Mutating a minibinder against a bacterial leucine rich repeat variant

The target is a bacterial protein classed as a leucine rich repeat variant. Its site spans several helices and the loops between them, and is rich in arginine and lysine, with a tryptophan and a histidine near the middle and an acidic loop at one edge.

Target sequence: MIGSADEFVRLRTSDEPDEYRRAAMDEAPESVWLEVVQAYPEMRRWVAHNKTVPMSVLNLLAADQDEDVRIAVAQKGKLTADLFSQLSRDPSPTVRQRIASNAKTPTAVRERLASDADESVATEARTRLG

Starting binder, a helical protein of 87 residues: MPFYKLLKILSKEEKIKIFEEKFEKLKELYKEAEKSGKLSEEAEEIFFELSDILNKNPDLYFSFMEAADDDNPIEIMEDVLEKLKKQ

Folding the sequences together gives this model.
Amino acid sequence: MIGSADEFVRLRTSDEPDEYRRAAMDEAPESVWLEVVQAYPEMRRWVAHNKTVPMSVLNLLAADQDEDVRIAVAQKGKLTADLFSQLSRDPSPTVRQRIASNAKTPTAVRERLASDADESVATEARTRLG
Amino acid sequence: MPFYKLLKILSKEEKIKIFEEKFEKLKELYKEAEKSGKLSEEAEEIFFELSDILNKNPDLYFSFMEAADDDNPIEIMEDVLEKLKKQ
């Protein structure tokens, strides 16, 4: 278990595979994740990357101002229907494209994305429906 | 020398070639796992070695690591390789 935001940052930035794999795989208290999000904006995408991160934290990150953070959330296979819907309507076509390509995206959401104004998004959605 | 330390001295082209070679072996091991119902220790080691190649590319690393939990992991890993080659 990761016990502090400083520990998470150390693990994630380590050159040792045993350590950065822990950053991807280990649990932490929700308060630790929130501390990382607050204190280390550059690490927010890596918080989303963690396999155990709580849905409450993913909801927060899905509204992040940084497109790269929202892209990281959009790549998760364990999203709620509400998050799939929210991210499928994201102002960034890159975020929407990631939802269109996500293997777990509900069919109804992907069908709507097949008519997306952005050609890349619509093409990806149609390919996945296909 | 541990594999991840070797990666620090390899060119991008050498890393891609090693990824391709190891990925071919991983695909064979996944086919064996379909029959046995269990992914071998060798397959897990190769999976993490491939992830080490991707560690400094957050988007590809994340996609690759998510593949382990997918119903169709090889398809996702193939997409990651194709994206790696285009960078």
């Amino acid at each position: 278990m990761i016990g502090s935001a400083d520990e998470f940052v150390r693990l994630r930035t380590s050159d040792e595979p045993d350590e950065y794999r822990r950053a991807a795989m280990d649990e932490a208290p929700e308060s630790v994740w929130l501390e990382v999000v607050q204190a280390y904006p550059e690490m927010r995408r890596w918080v989303a990357h963690n396999k155990t991160v709580p849905m409450s934290v993913l909801n927060l990150l899905a509204a992040d101002q940084d497109e790269d953070v929202r892209i990281a959330v959009a790549q998760k296979g364990k999203l709620t229907a509400d998050l799939f819907s929210q991210l499928s309507r994201d102002p960034s076509p890159t975020v929407r494209q990631r939802i269109a390509s996500n293997a777990k995206t509900p069919t109804a959401v992907r069908e709507r994305l097949a008519s997306d104004a952005d050609e890349s998004v619509a093409t990806e959605a149609r390919t996945r429906l296909g | 020398m541990p594999f991840y330390k070797l990666l620090k001295i390899l060119s991008k082209e050498e890393k891609i070639k090693i990824f391709e070679e190891k990925f071919e072996k991983l695909k064979e091991l996944y086919k064996e796992a379909e029959k046995s119902g269990k992914l071998s220790e060798e397959a897990e080691e190769i999976f993490f070695e491939l992830s080490d190649i991707l560690n400094k590319n957050p988007d590809l690393y994340f996609s690759f690591m998510e593949a382990a939990d997918d119903d169709n992991p090889i398809e996702i890993m193939e997409d990651v390789l194709e994206k790696l080659k285009k960078q």

All structures here were modelled, and whether a mutation helped or hurt binding was computed, with no measurement to confirm it.

The binder met the site mainly through its third helix, which faced target R12, Y20 and R21, and its fourth, which ran from target R45 and W46 past H49 to K51 and K76. Each design was built on and compared with the reference, the best design up to then, initially the starting binder. Mutations are always in the binder, and the partners they touch belong to the target.

1. The first design combined F62L and D70T. F62 had packed on target H49, A72 and Q75, while D70 grazed A103 and K104. The predicted effect was neutral, and the reference stayed. L62 settled against R45, W46 and H49, and T70 remained marginal. Binder M65 and E66 lost their hydrogen bonds to K51 and G77, but E66 found H49 and binder N72 found R128. Leucine apparently supplied enough nonpolar surface to stand in for the ring.

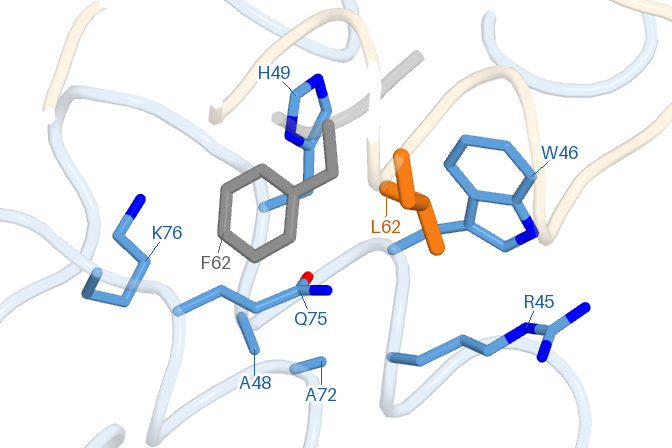
F62L beside target W46, H49, A72 and Q75, with the old side chain gray, the new one orange and target residues blue. Throughout, dashed lines are the polar contacts of just the one model drawn; the text counts only contacts that most of the models share.

2. Next came K8R, D59I and D69T. K8 had only brushed target D15, whereas D59 and D69 formed salt bridges with R45 and K51. The design ranked far lower, and no reliable binding mode emerged. Removing two carboxylates from a basic site is a plausible cause, although the individual mutations could not be separated.

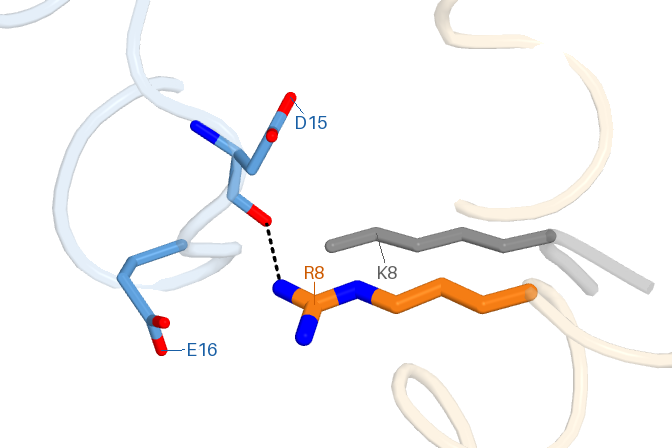
K8R near target D15 and E16.

3. K8Q, D52L and F62Y changed the light contact with target D15, the F62 packing, and an aspartate that lay on P17, hydrogen-bonded to Y20 and paired with R21. The predicted effect was strongly negative, with the binder's placement uncertain. Leucine can make neither polar interaction of D52, and a hydroxyl at 62 may have been hard to accommodate.

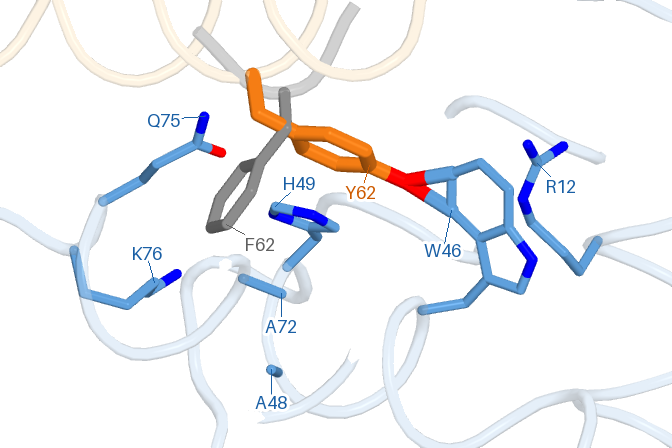
F62Y among target W46, H49, A72 and Q75.

4. This design carried E49Q, N55D and Y61T. E49 had skimmed target R21, N55 hydrogen-bonded to R12 and rested on Y20, and Y61 lay against W46 and H49. It ranked lower and gave no dependable complex. Threonine was perhaps too small to cover the two target rings, though N55D could also have contributed.

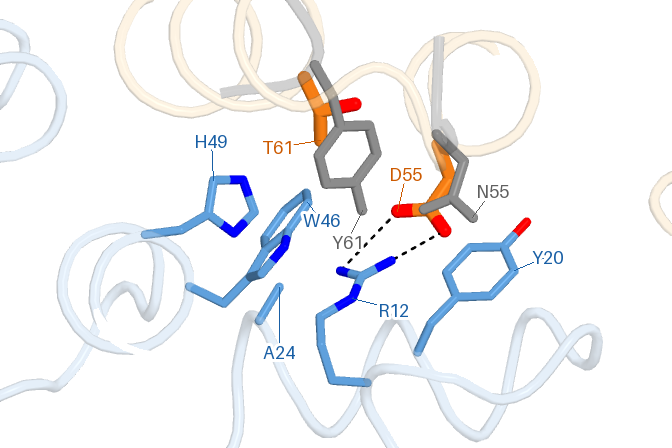
N55D and Y61T with target R12, Y20, W46 and H49.

5. P58D, M65E and D70G replaced a proline lying on target R45 and W46, a methionine that touched H49 and hydrogen-bonded to K51 through backbone, and the peripheral D70. The set was predicted to be tolerated but was not kept. D58 retained W46, E65 retained H49, and G70 made no lasting contact; the hydrogen bonds to K51 and G77 were lost. Added negative charge near a basic surface may have offset those losses.

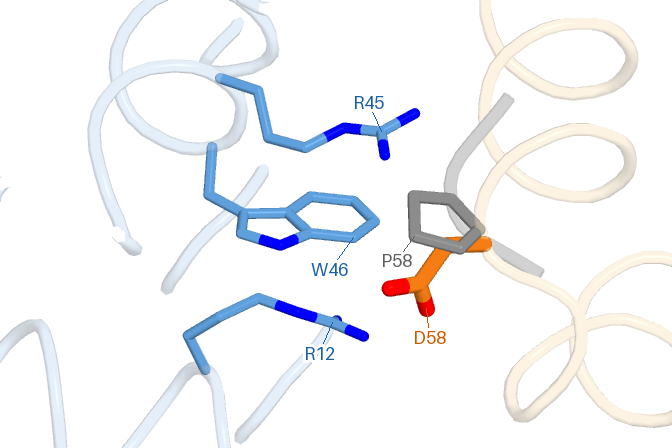
P58D next to target R12, R45 and W46.

6. Y4R, E66D and D69E were made together. Y4 had hydrogen-bonded to target E16 and packed on E16 and P17. E66 bridged K51 and K76 and bonded to the G77 backbone, and D69 also paired with K51. The combination was predicted to be severely damaging, leaving no trustworthy pose. Both acidic swaps preserved charge, which suggests that side-chain length, the Y4 ring, or both mattered.

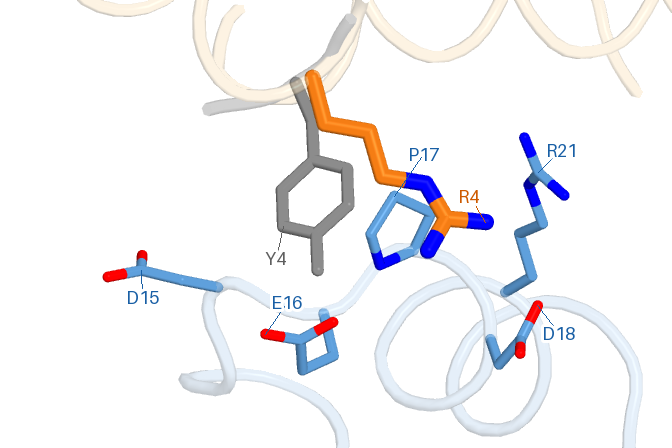
Y4R beside target D15, E16 and P17.

7. S63T, M65Q and E66R altered a serine just within reach of target Q75, the methionine on H49, and the glutamate between K51 and K76. The ranking was essentially unchanged, and so was the reference. The binder shifted, however: R66 hydrogen-bonded to Q75 and packed against R98 despite their like charges, while T63 and Q65 contributed little. Binder D69 lost K51, and binder K56 reached the T13 backbone. The charge reversal seems to have been absorbed by docking differently.

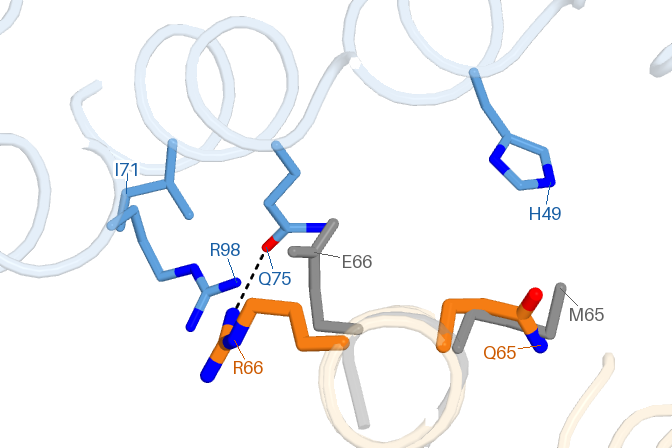
E66R and M65Q near target H49, Q75 and R98, with the old binder laid onto the new pose.

8. E49K, D52N and N55S all fell on the third helix, where the original residues faced target R21, P17, Y20 and R12. This design ranked far lower and could not be placed with confidence. It put a positive charge near R21, neutralized that arginine's salt-bridge partner and shortened the side chain reaching R12, any of which could have hurt.

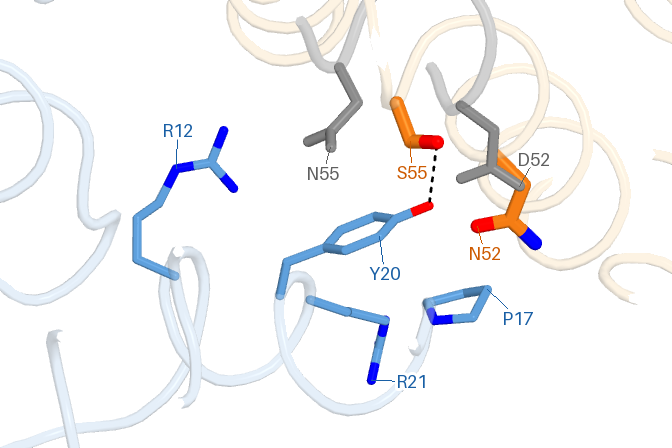
D52N and N55S facing target R12, P17, Y20 and R21.

9. D52V, P58A and E66N changed the binder's partners for target R21, for R45 and W46, and for K51 and K76. The predicted effect was negative, and the complex was poorly defined. Valine at 52 and the short, neutral asparagine at 66 cannot form salt bridges, which probably cost more than the smaller residue at 58.

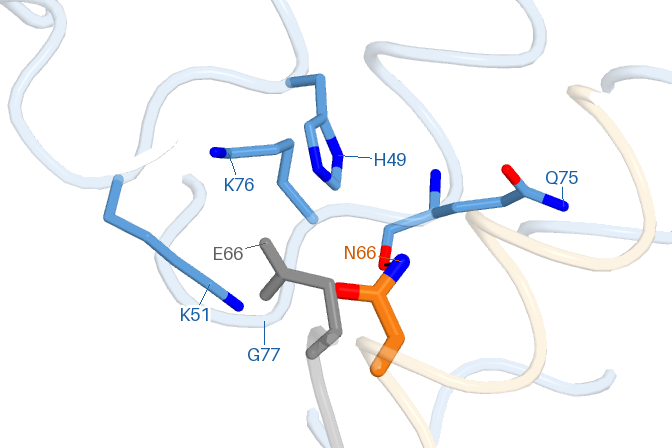
E66N near target K51, K76 and G77.

10. S51I and S63E replaced one serine with no persistent target contact and another at the fringe of Q75. The design ranked level with the reference and was set aside. Neither new side chain engaged the target steadily, although binder M65 gained packing on K51. An acid at 63 was evidently not sufficient in itself.

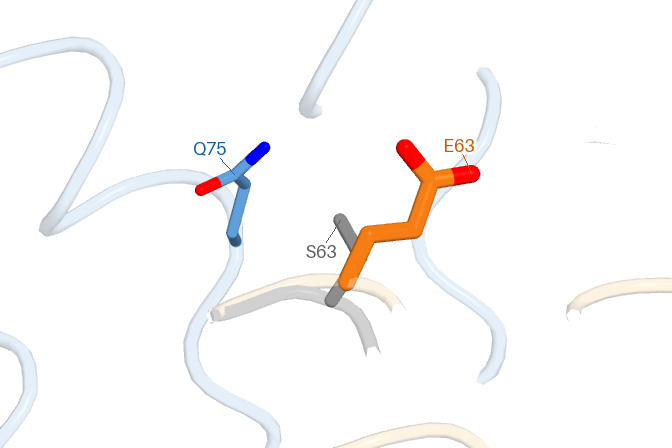
S63E beside target Q75.

11. I46V, S63D and M65Y came next. I46 had made no regular contact, S63 brushed target Q75, and M65 lay on H49 with a backbone hydrogen bond to K51. The predicted effect was positive, and this design became the reference. D63 hydrogen-bonded to Q75 and formed a salt bridge with R98, suggesting a better geometry than glutamate offered. Y65 kept the backbone bond and spread over A24, M25, H49 and K51. V46 stayed out of contact, and binder D59 gained a backbone hydrogen bond to Q75. Both 63 and 65 plausibly contributed.

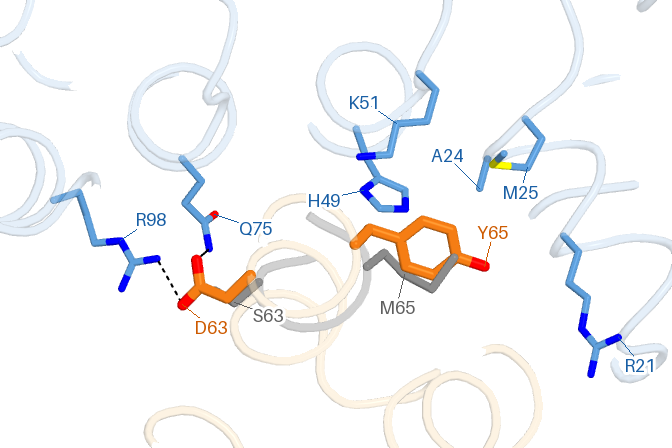
M65Y and S63D with target A24, M25, H49, K51, Q75 and R98.

12. Y65F and D69W removed the hydroxyl of that tyrosine and the carboxylate paired with target K51. The design ranked lower. F65 still lay on M25, H49 and K51 but lost A24 and the backbone hydrogen bond, and W69 merely packed on K51. Nonpolar contact seemed a poor substitute for polar interactions with this lysine.

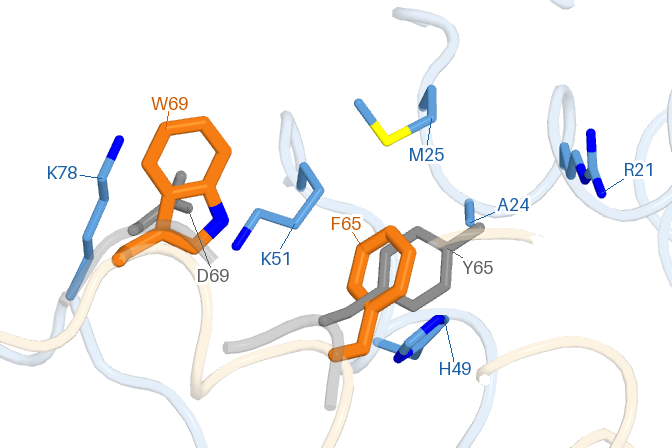
Y65F and D69W around target A24, M25, H49 and K51.

13. P58R and F62E targeted the middle of the interface, where P58 covered target R45 and W46, and F62 now touched both as well as H49, A72 and Q75. The pair was predicted to be highly damaging, and no convincing pose remained. Glutamate at 62 would bury a charge where phenylalanine and leucine had fitted, and arginine at 58 would likely be repelled by R45.

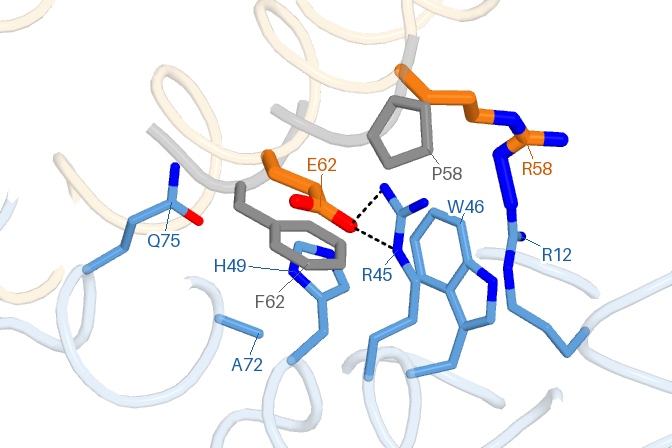
F62E and P58R with target R45, W46, H49, A72 and Q75.

14. F48Y and E66D modified the ring resting on target R21 and the glutamate reaching K51, K76 and G77. The design ranked far lower, without a dependable docking. E66D had now appeared in two steep declines, so aspartate may be too short here, though an effect of the added hydroxyl at 48 could not be excluded.

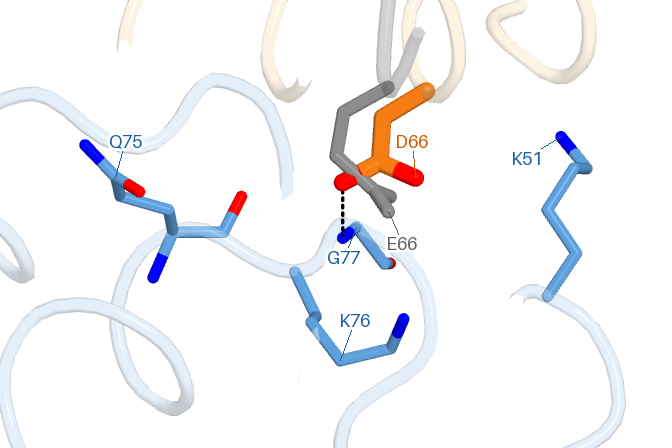
E66D near target K51, K76 and G77.

15. E20K, F48D and Y65A changed a residue without steady target contact, the ring on R21, and the ring spanning A24, M25, H49 and K51. The predicted effect was strongly negative, and the binding mode was unresolved. Stripping away both aromatic surfaces was the likely cause, and an acid near R21 did not rescue the design.

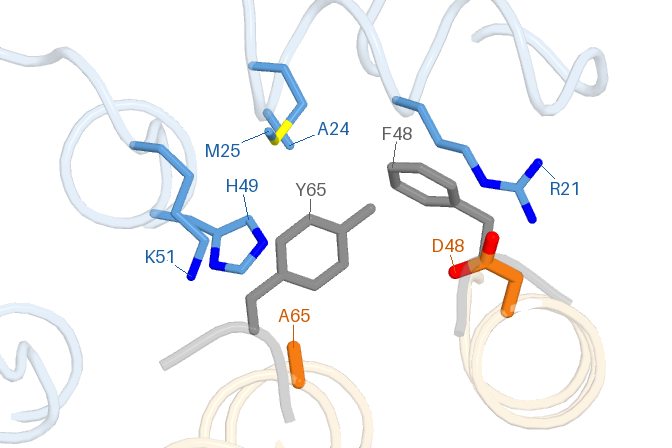
Y65A and F48D with target R21, A24, M25, H49 and K51.

16. Y4K, F48E and I76K put charges in place of the tyrosine on target E16 and P17, the phenylalanine on R21, and an isoleucine grazing A103. The design ranked far lower, with no reliable placement. Although K4 and E48 would complement nearby target charges, that presumably could not replace the packing of the rings.

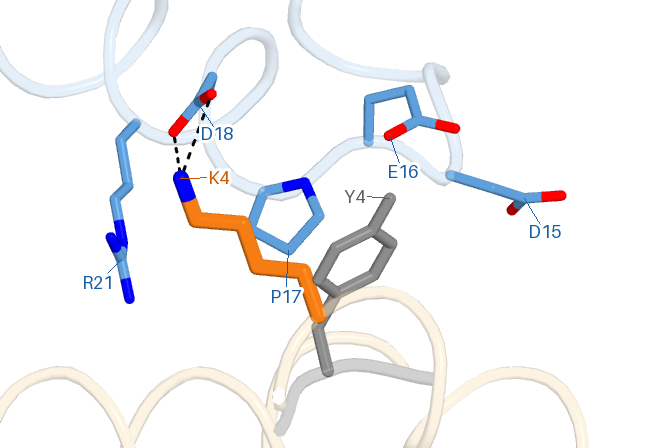
Y4K near target D15, E16 and P17.

17. N57K and D59P sat around the start of the fourth helix. N57 had no stable target contact, and D59 made a backbone hydrogen bond to Q75. The pair was predicted to be advantageous and was carried forward as the reference. P59 kept that bond, and K57 made no steady contact. Binder K56 reached Y20 and the S14 backbone, close to the like-charged R12, while binder N55 lost R12 and packing on E16 and P17 thinned. These exchanges did not clearly explain the gain; proline may have steadied the helix's first turn.

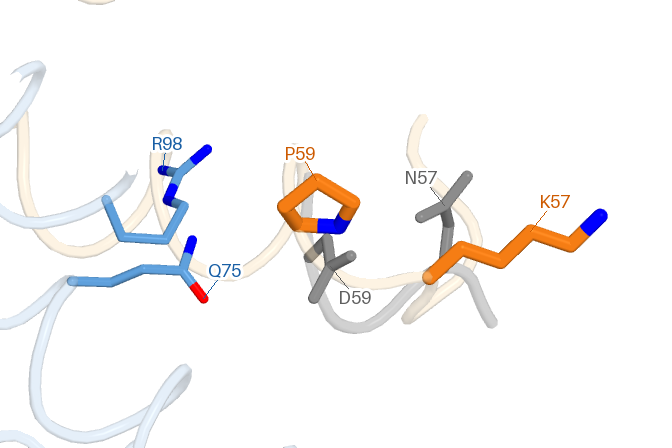
D59P and N57K with target Q75 and R98.

18. I9L, Y61L and D70Q replaced an isoleucine not engaged with the target, the tyrosine on W46 and H49, and an aspartate by then paired with K104. The design ranked higher and became the reference. L61 kept both ring contacts, Q70 packed on K104, and L9 stayed uninvolved. Binder Y4, D52 and N55 recovered their contacts with E16, P17 and R12, while K56 withdrew. Leucine may have let the helices seat better, but no mutation was tested alone.

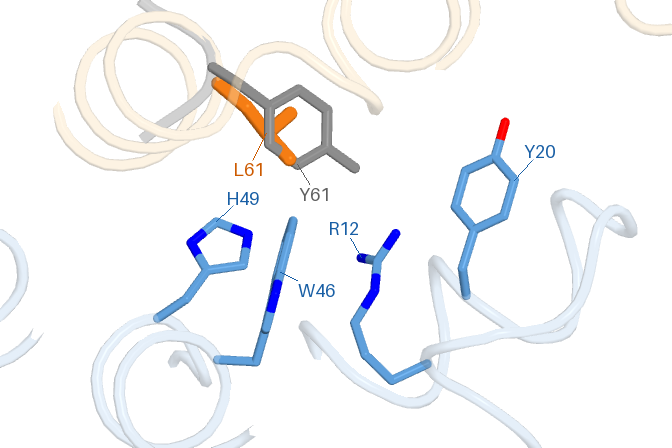
Y61L against target W46 and H49.

19. N55T, D69N and Q70Y altered the residues touching target R12 and Y20, K51, and K104, respectively. The predicted effect was strongly negative, and the pose became uncertain. Threonine may not reach R12, asparagine gives up the charge facing K51, and tyrosine adds bulk by K104; their shares were unresolved.

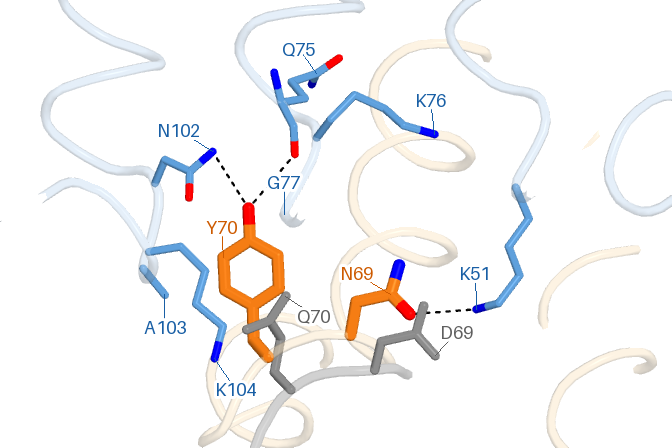
Q70Y and D69N near target K51, K76, A103 and K104.

The best design overall was design 18, which carried I9L, I46V, N57K, D59P, Y61L, S63D, M65Y and D70Q. It ranked far higher than the starting binder, and its interface was predicted with confidence.

Final sequence: MPFYKLLKLLSKEEKIKIFEEKFEKLKELYKEAEKSGKLSEEAEEVFFELSDILNKKPPLLFDFYEAADQDNPIEIMEDVLEKLKKQ

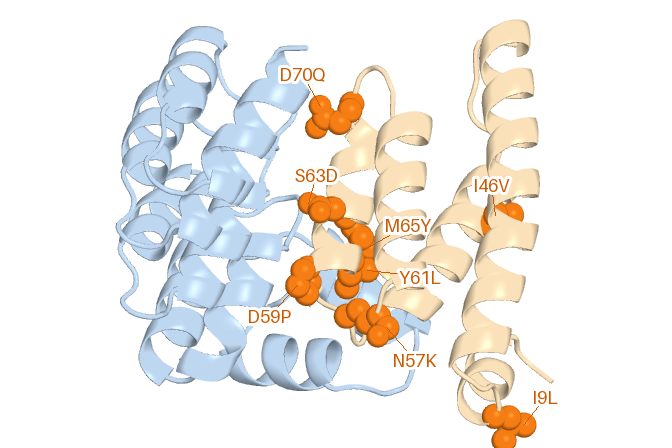
The final complex, with the target pale blue, the binder pale orange and the side chains that differ from the start as orange spheres.

For this target, the predictions favor a nonpolar center flanked by acids. Binder P58, L61 and F62 covered the region around target W46 and H49, with leucine also tolerated at 62, and tyrosine at 65 extended the packing to A24, M25 and K51. The rings of binder Y4 and F48 lay on target P17 and R21. Around these, the favored residues were aspartate at 52 for target Y20 and R21, asparagine at 55 for R12, aspartate at 63 for Q75 and R98, glutamate at 66 for K76 and G77, and aspartate at 69 for K51. Proline suited position 59, where the contact was through backbone.

The predictions argue against charge in place of the rings at 4, 48 and 62, arginine at 58, small side chains at 61 and 65, a shortened side chain at 66, and replacing D52, N55 or D69. Because mutations always came in groups, these preferences are inferences, firmest where several designs agreed.